The starting design was a nanobody that lay across a mostly helical face of a DUF4296 domain-containing protein from Flavobacteriia, using its three CDR loops and part of its framework. All structures were computed rather than measured, as was every verdict on whether a substitution strengthened, weakened or maintained binding.

Target sequence: MKKVIYLCVVFAIFGCSKNPVQQPKVLLDEETMENILFDVAILQSAKANSPEVLQSNNIDTKDFIYKKYKIDSATYHQNNRYYAGDVRKHKHMHKRVLARLEELTKSQTNTITK

Starting nanobody: QVQLQESGGGLVQPGGSLRLSCAASGFTISDNLIYWVRQAPEKGLEWVSVIIGYVGLVYYADSVKGRFTVSRDNAKNTLYLQMNSLKPEDAAQYYCAKREYTAGGESTLVRGQGTQVTVSS

Backbone model:
Amino acid sequence: MKKVIYLCVVFAIFGCSKNPVQQPKVLLDEETMENILFDVAILQSAKANSPEVLQSNNIDTKDFIYKKYKIDSATYHQNNRYYAGDVRKHKHMHKRVLARLEELTKSQTNTITK
Amino acid sequence: QVQLQESGGGLVQPGGSLRLSCAASGFTISDNLIYWVRQAPEKGLEWVSVIIGYVGLVYYADSVKGRFTVSRDNAKNTLYLQMNSLKPEDAAQYYCAKREYTAGGESTLVRGQGTQVTVSS
């Protein structure tokens, strides 16, 4: 009886939120998570296209992210899973990350977006 | 607080050289993207260069490629712009800048007071 009531309460809480994934103990705000996603995209591109730059500077993507944002592996992965569970927000965040990457490309053409 | 302070501007003749400095505080230049931008009188802000601090890659505007070089001193948290073969069209107020983003996708360009570069014969 109590276990069934507990499950219903849990479902009601999740039903009020758009995200079925449980919230992390340390929730990163959307701005921080978006900044992390952008830095990861830059580092992954460098790893694919210029691995010698990362190797000569002794850069590991995860270690860099953890140090810069002062988070541990558990916090990073819990937040990554949580944000991926909110399909609309996750899609919107990735669109903004792509827009930042495109802005860098526009900088090479001497065009500045105000 | 994120702050930047530019210095090293001055008056030079065409073909001359200057080295600008950008002292950063409240963030680490090797962890961030840092821009050099410039503004001439009655003109908009023009992009000059960007350094991707954590991978050390630098991109330049076509108008300055081969004449300007970005370097840095991470121990001093300072970025430099070496400007060679200066032309009258390079005369401007120069800024170093960091772009900051909000959750809504809006951005602001955090920059210092700038330093004036004047090129005249």

Residues were numbered sequentially along each chain, not by an antibody scheme. The binder's CDR1 and CDR2 covered a largely hydrophobic surface that included target Phe38, Ile42, Phe64 and Leu104. CDR3 met charged residues around target Arg100 and Glu103, and framework Trp47 rested on the target's C-terminal stretch. Each trial was built on and compared with the reference, the best design up to that point.

The first trial combined L33M, Y54D and R99Y. Binder Leu33 had rested against target Phe38 and Leu104, and binder Arg99 had formed a salt bridge with target Glu103. Binder Tyr54 had hydrogen-bonded to target Asp39 while nestling among target Ile42, Leu43 and Phe64. Predicted binding was weaker, and the variant could not be placed reliably. A carboxylate beside target Asp39 and the loss of the salt bridge were both plausible causes.

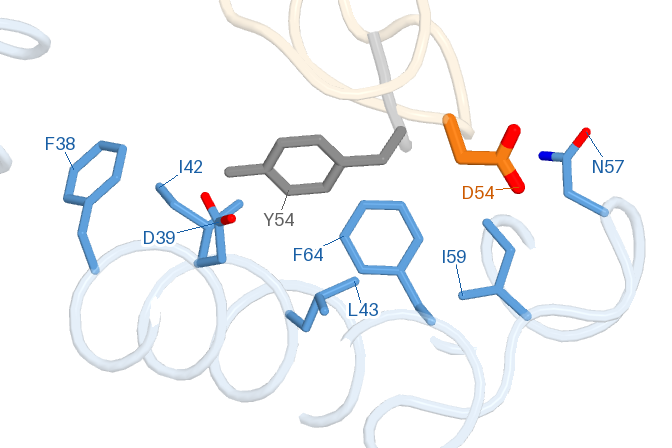
Y54D is laid onto the reference pose near target Asp39, Ile42 and Phe64, with the old side chain gray, the new one orange and target residues blue. These views use one predicted model apiece and draw its polar contacts as dashes; only those that persist from model to model count as bonds in the text.

The second trial made Y54W at the same CDR2 site, with Y101F and T102N in CDR3. Binder Tyr101 had lain against target Arg100 and hydrogen-bonded to target Glu103, while binder Thr102 had grazed target Glu31. The variant underperformed in silico and gave no dependable pose. Both aromatic replacements removed a hydroxyl, so lost hydrogen bonds may have contributed.

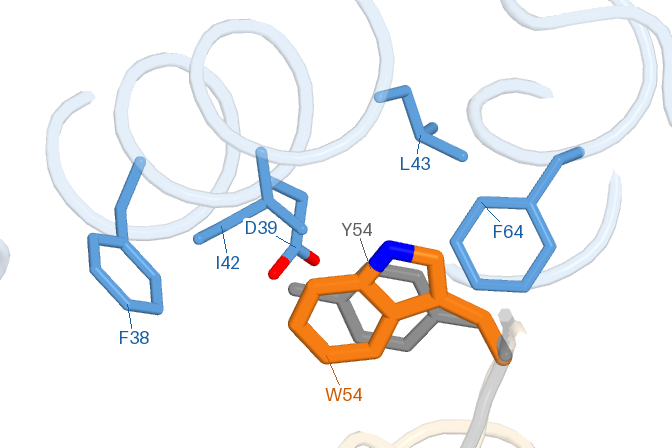
Y54W is overlaid on the reference pose beside target Asp39, Leu43 and Phe64.

The third trial, T102Y, put a large ring where threonine had only brushed target Glu31. Predicted binding was essentially unchanged, and the starting design remained the reference. The tyrosine made the same marginal contact, suggesting that there was room for it but little to grip.

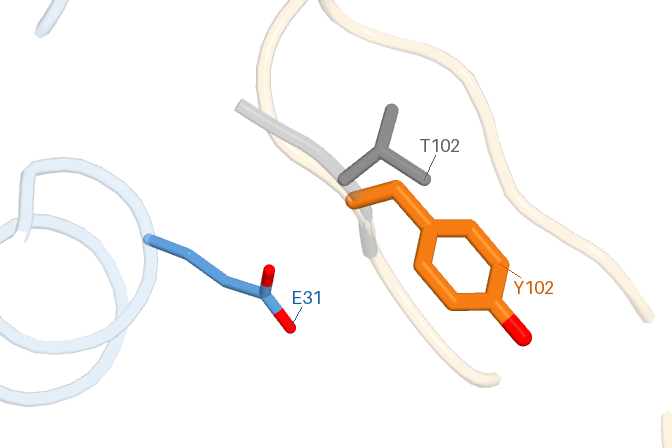
T102Y is shown beside target Glu31.

The fourth trial changed CDR3 through Y101T, A103Y and G104W. Besides the contacts of binder Tyr101 with target Arg100 and Glu103, binder Ala103 had touched target Glu30 and made a backbone hydrogen bond to target Arg96, which binder Gly104 had skimmed. The result was a poorer predicted binder of uncertain placement. Bulky rings at two formerly small positions might have distorted the loop, although no substitution was isolated.

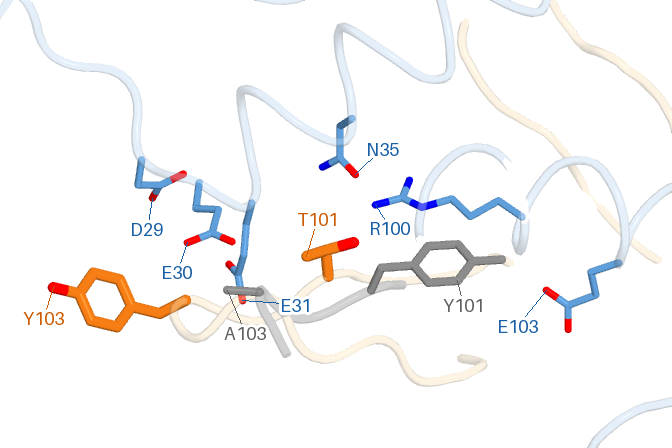
A103Y and Y101T are laid onto the reference pose near target Glu30, Arg100 and Glu103.

In the fifth trial, T28M, N32L and E106V altered peripheral positions. Binder Thr28 and Glu106 had no lasting contact, and Asn32 in CDR1 had only just reached target Lys68. The modelled interaction became weaker. No reliable pose emerged, and the sparse original contacts did not explain the loss.

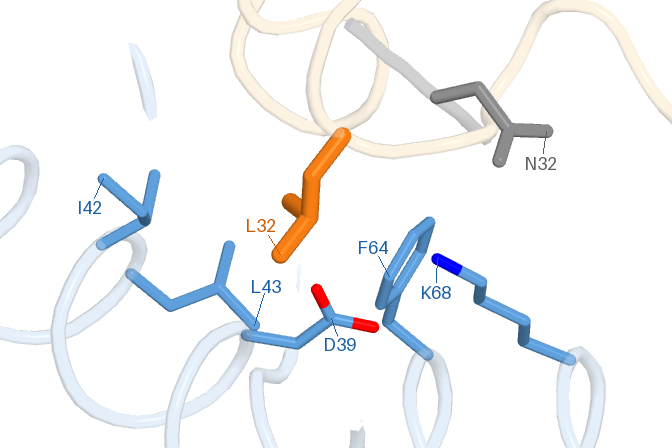
N32L is shown with target Phe64 and Lys68.

The sixth trial, Y54N, exchanged the ring lying against target Asp39, Ile42, Leu43 and Phe64 for a small amide. By the model, this variant was less likely to bind. Its contacts could not be assigned with confidence, but asparagine was probably too short and polar to cover the hydrophobic patch as tyrosine had.

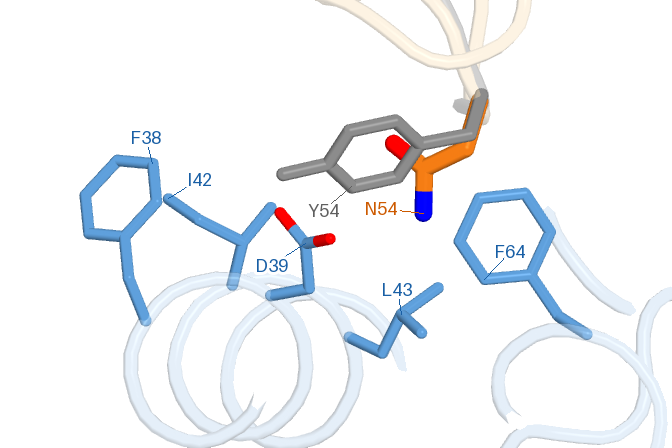
Y54N is superimposed on the reference pose among target Asp39, Ile42, Leu43 and Phe64.

The seventh trial brought together S30D, V55F and E100A. Of the binder residues replaced, only Val55 in CDR2 had a steady partner, target Leu54. The combination underperformed in silico, with no trustworthy pose. Phenylalanine may have been too bulky for the site, though either change in charge could also have mattered.

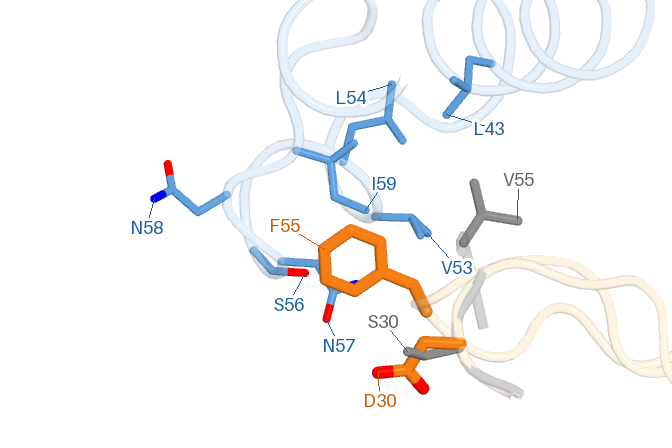
V55F and S30D are laid onto the reference pose near target Val53, Leu54 and Asn57.

The eighth trial, V50W, enlarged a CDR2 residue that had sat against target Leu104. Predicted binding weakened, and the complex could not be modelled confidently. The indole probably did not fit a space that had accommodated valine.

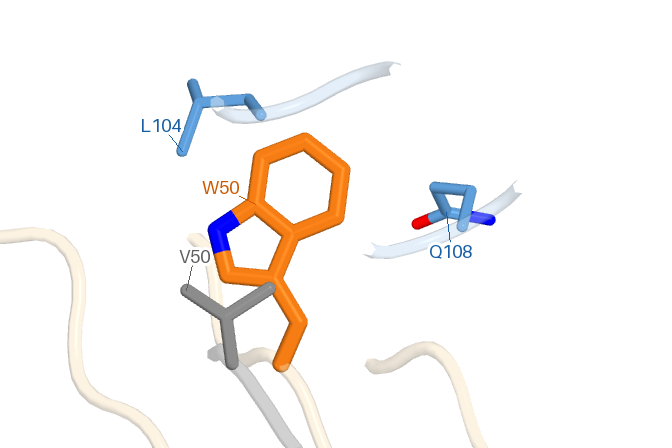
V50W is shown with target Leu104 and Gln108.

The ninth trial, L33V, shortened the CDR1 side chain that had touched target Phe38 and Leu104. This variant outperformed the starting design in silico and became the reference. Binder Val33 retained only target Phe38, and binder Tyr59 left target Gln108. However, binder Tyr35 gained a hydrogen bond to target Glu103, and both it and framework Val37 now pressed against target Ile112. The smaller side chain appeared to let the nanobody settle differently, drawing its neighbours into the interface.

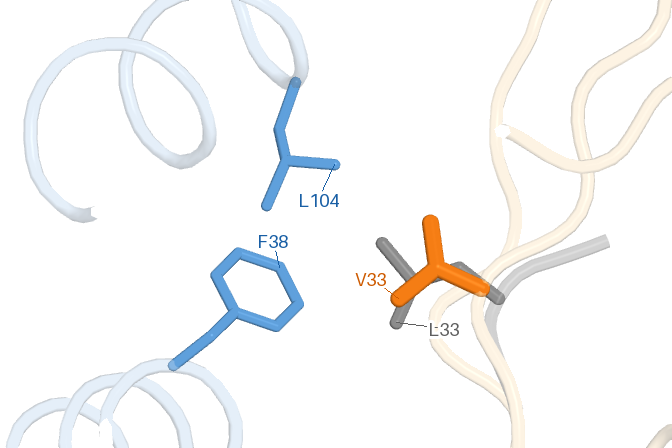
L33V is shown beside target Phe38 and Leu104.

The tenth trial joined N32D and A103P to the reversal V33L. In the new reference, binder Val33 had contacted target Phe38, while binder Asn32 and Ala103 had lightly touched target Lys68 and Glu31, respectively. Predicted binding was far weaker, and no credible pose was found. Restoring leucine presumably surrendered the earlier gain, and proline may also have constrained CDR3 unfavorably.

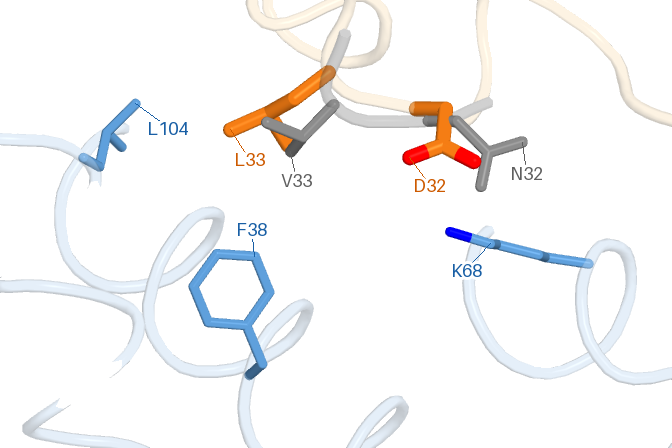
V33L and N32D are shown with target Phe38, Lys68 and Leu104.

The eleventh trial combined V33L with N32H and V55L, at binder positions that had faced target Phe38, Lys68 and Ile42, respectively. It produced a poorer predicted binder. Binder His32 still only grazed target Lys68, whereas binder Leu55 reached target Ala46 and Val53 and made a backbone hydrogen bond to target Asn57. Binder Leu33 touched target Phe38, Ile42 and Leu104, but the contacts that binder Tyr35 and Val37 had gained were gone. This pattern pointed to the returning leucine as the likely cause, without proving it.

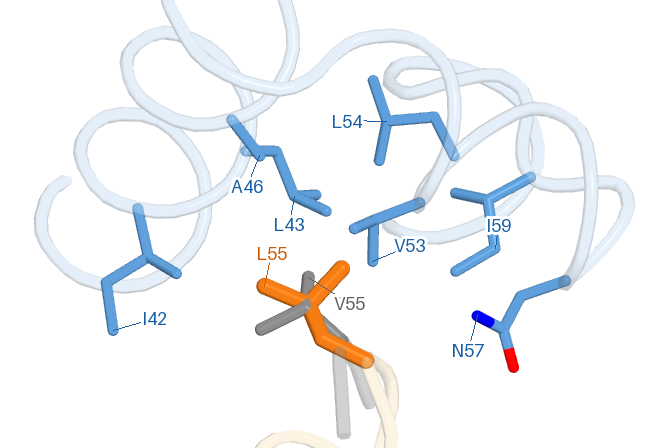
V55L is shown among target Ile42, Ala46, Val53 and Asn57.

The twelfth trial was R99T. In the reference, this CDR3 arginine had paired with target Glu103 and also hydrogen-bonded to the side chain and backbone of target Thr113. The modelled interaction became much weaker, leaving no reliable pose. Threonine had neither the charge nor the reach of arginine, so it probably could not sustain this link between helix and tail.

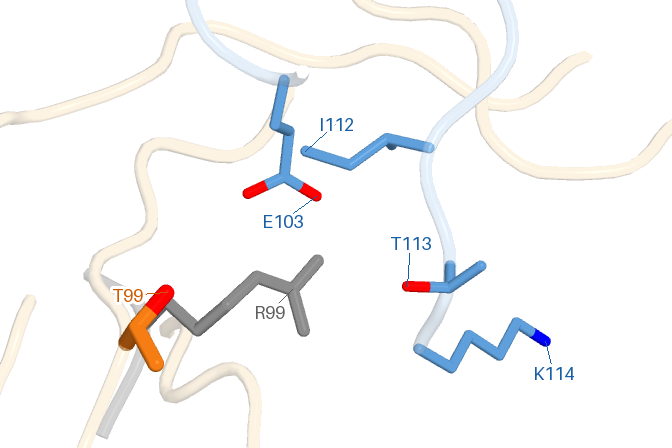
R99T is overlaid on the reference pose near target Glu103 and Thr113.

The thirteenth trial repeated T102Y, now with binder Val33 present and the threonine still at the edge of target Glu31. The variant was a better predicted binder and was adopted as the reference. Tyrosine again made only glancing contact, so the contacts did not explain the gain. The contrast with the third trial suggested that its effect depended on the surrounding design.

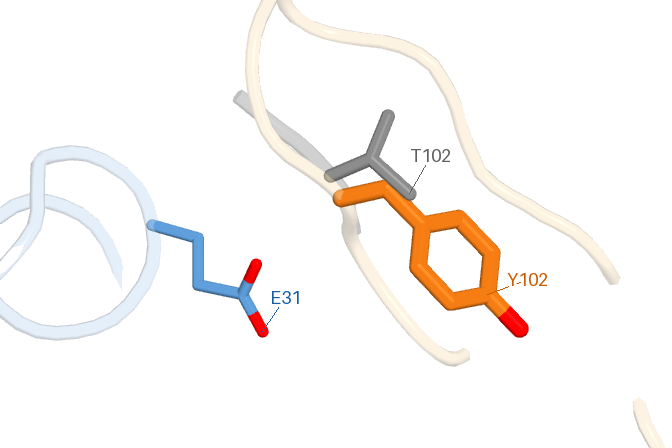
T102Y is shown next to target Glu31.

The fourteenth trial tested N32L alone, replacing the amide that had brushed target Lys68. It underperformed in silico. The leucine found no steady partner, and neighbouring binder Asp31 lost its contact with target Phe64. Asparagine may therefore have helped to position CDR1 despite touching the target so little.

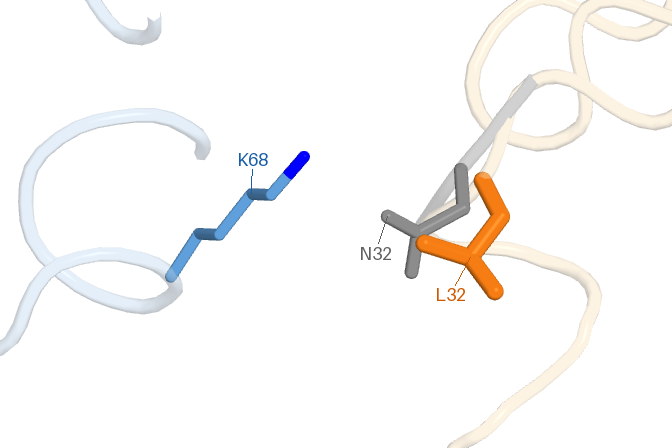
N32L is shown near target Lys68.

The fifteenth trial, Y101E, placed an acid where the tyrosine ring had leaned on target Arg100. By the model, binding became less likely. The glutamate formed a salt bridge with that arginine but also lay close to target Glu34, while binder Ile52 and Val55 lost contact with target Leu104 and Ile42, respectively. Repulsion between the acids and the lost packing plausibly outweighed the new ion pair.

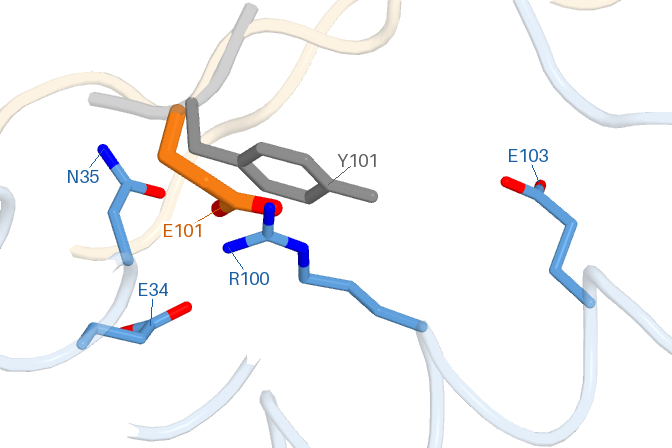
Y101E is shown with target Glu34, Arg100 and Glu103.

The sixteenth trial combined T28I, V55L and Y101N. Binder Thr28 had no stable contact, binder Val55 had lain against target Ile42 and Leu54, and binder Tyr101 against target Arg100. Predicted binding was far stronger, and all three substitutions were kept. Binder Asn101 stayed against target Arg100 and hydrogen-bonded to target Glu34, suggesting that a neutral amide suited this site of mixed charge. Binder Leu55 met target Val53 and made a backbone hydrogen bond to target Asn57, while binder Ile28 remained unengaged. Elsewhere, binder Asp31 gained packing and binder Asn32 a hydrogen bond with target Lys68, although binder Ile52 and Tyr59 parted from target Leu104 and Thr105. The gain could not be assigned to any one substitution.

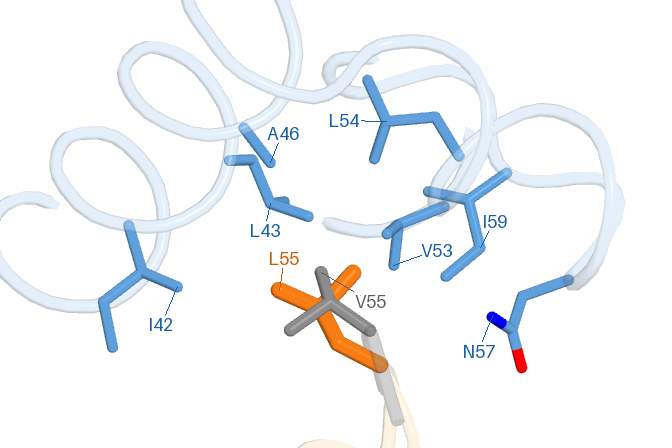
V55L is shown with target Ile42, Val53, Leu54 and Asn57.

This variant, carrying T28I, L33V, V55L, Y101N and T102Y, was the best overall. It was a far better predicted binder than the starting design, and its interface was modelled with confidence.

Final nanobody: QVQLQESGGGLVQPGGSLRLSCAASGFIISDNVIYWVRQAPEKGLEWVSVIIGYLGLVYYADSVKGRFTVSRDNAKNTLYLQMNSLKPEDAAQYYCAKRENYAGGESTLVRGQGTQVTVSS

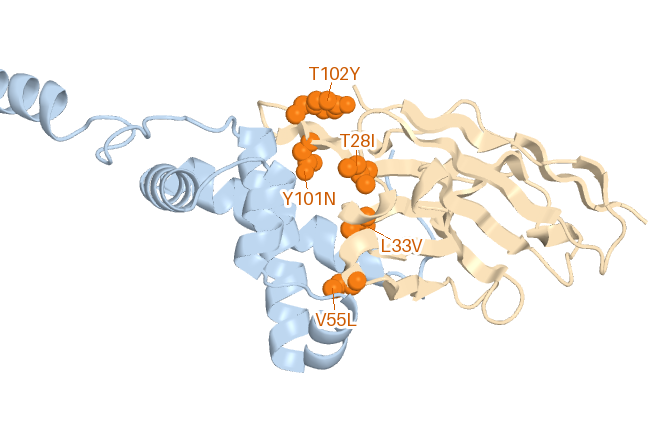
The whole final complex is shown with the target pale blue, the binder pale orange and the side chains that differ from the start as orange spheres.

Taken together, the predictions favored a binder anchored by Tyr54, whose ring and hydroxyl suited the hydrophobic patch beside target Asp39, and by Arg99, whose long cationic side chain joined target Glu103 and Thr113. They preferred compact valines at binder positions 33 and 50, facing target Phe38 and Leu104, with binder Tyr35, Val37, Leu45 and Trp47 holding the tail around target Ile112. Leucine at binder position 55 and a neutral amide at 101 were favored as part of a combination, and tyrosine at 102 only once Val33 was present. The changes to avoid, by the model, were trading either anchor for a short polar residue, adding bulk at binder position 33 or 50, replacing binder Asn32 with leucine, and placing a negative charge at binder position 101, next to target Glu34.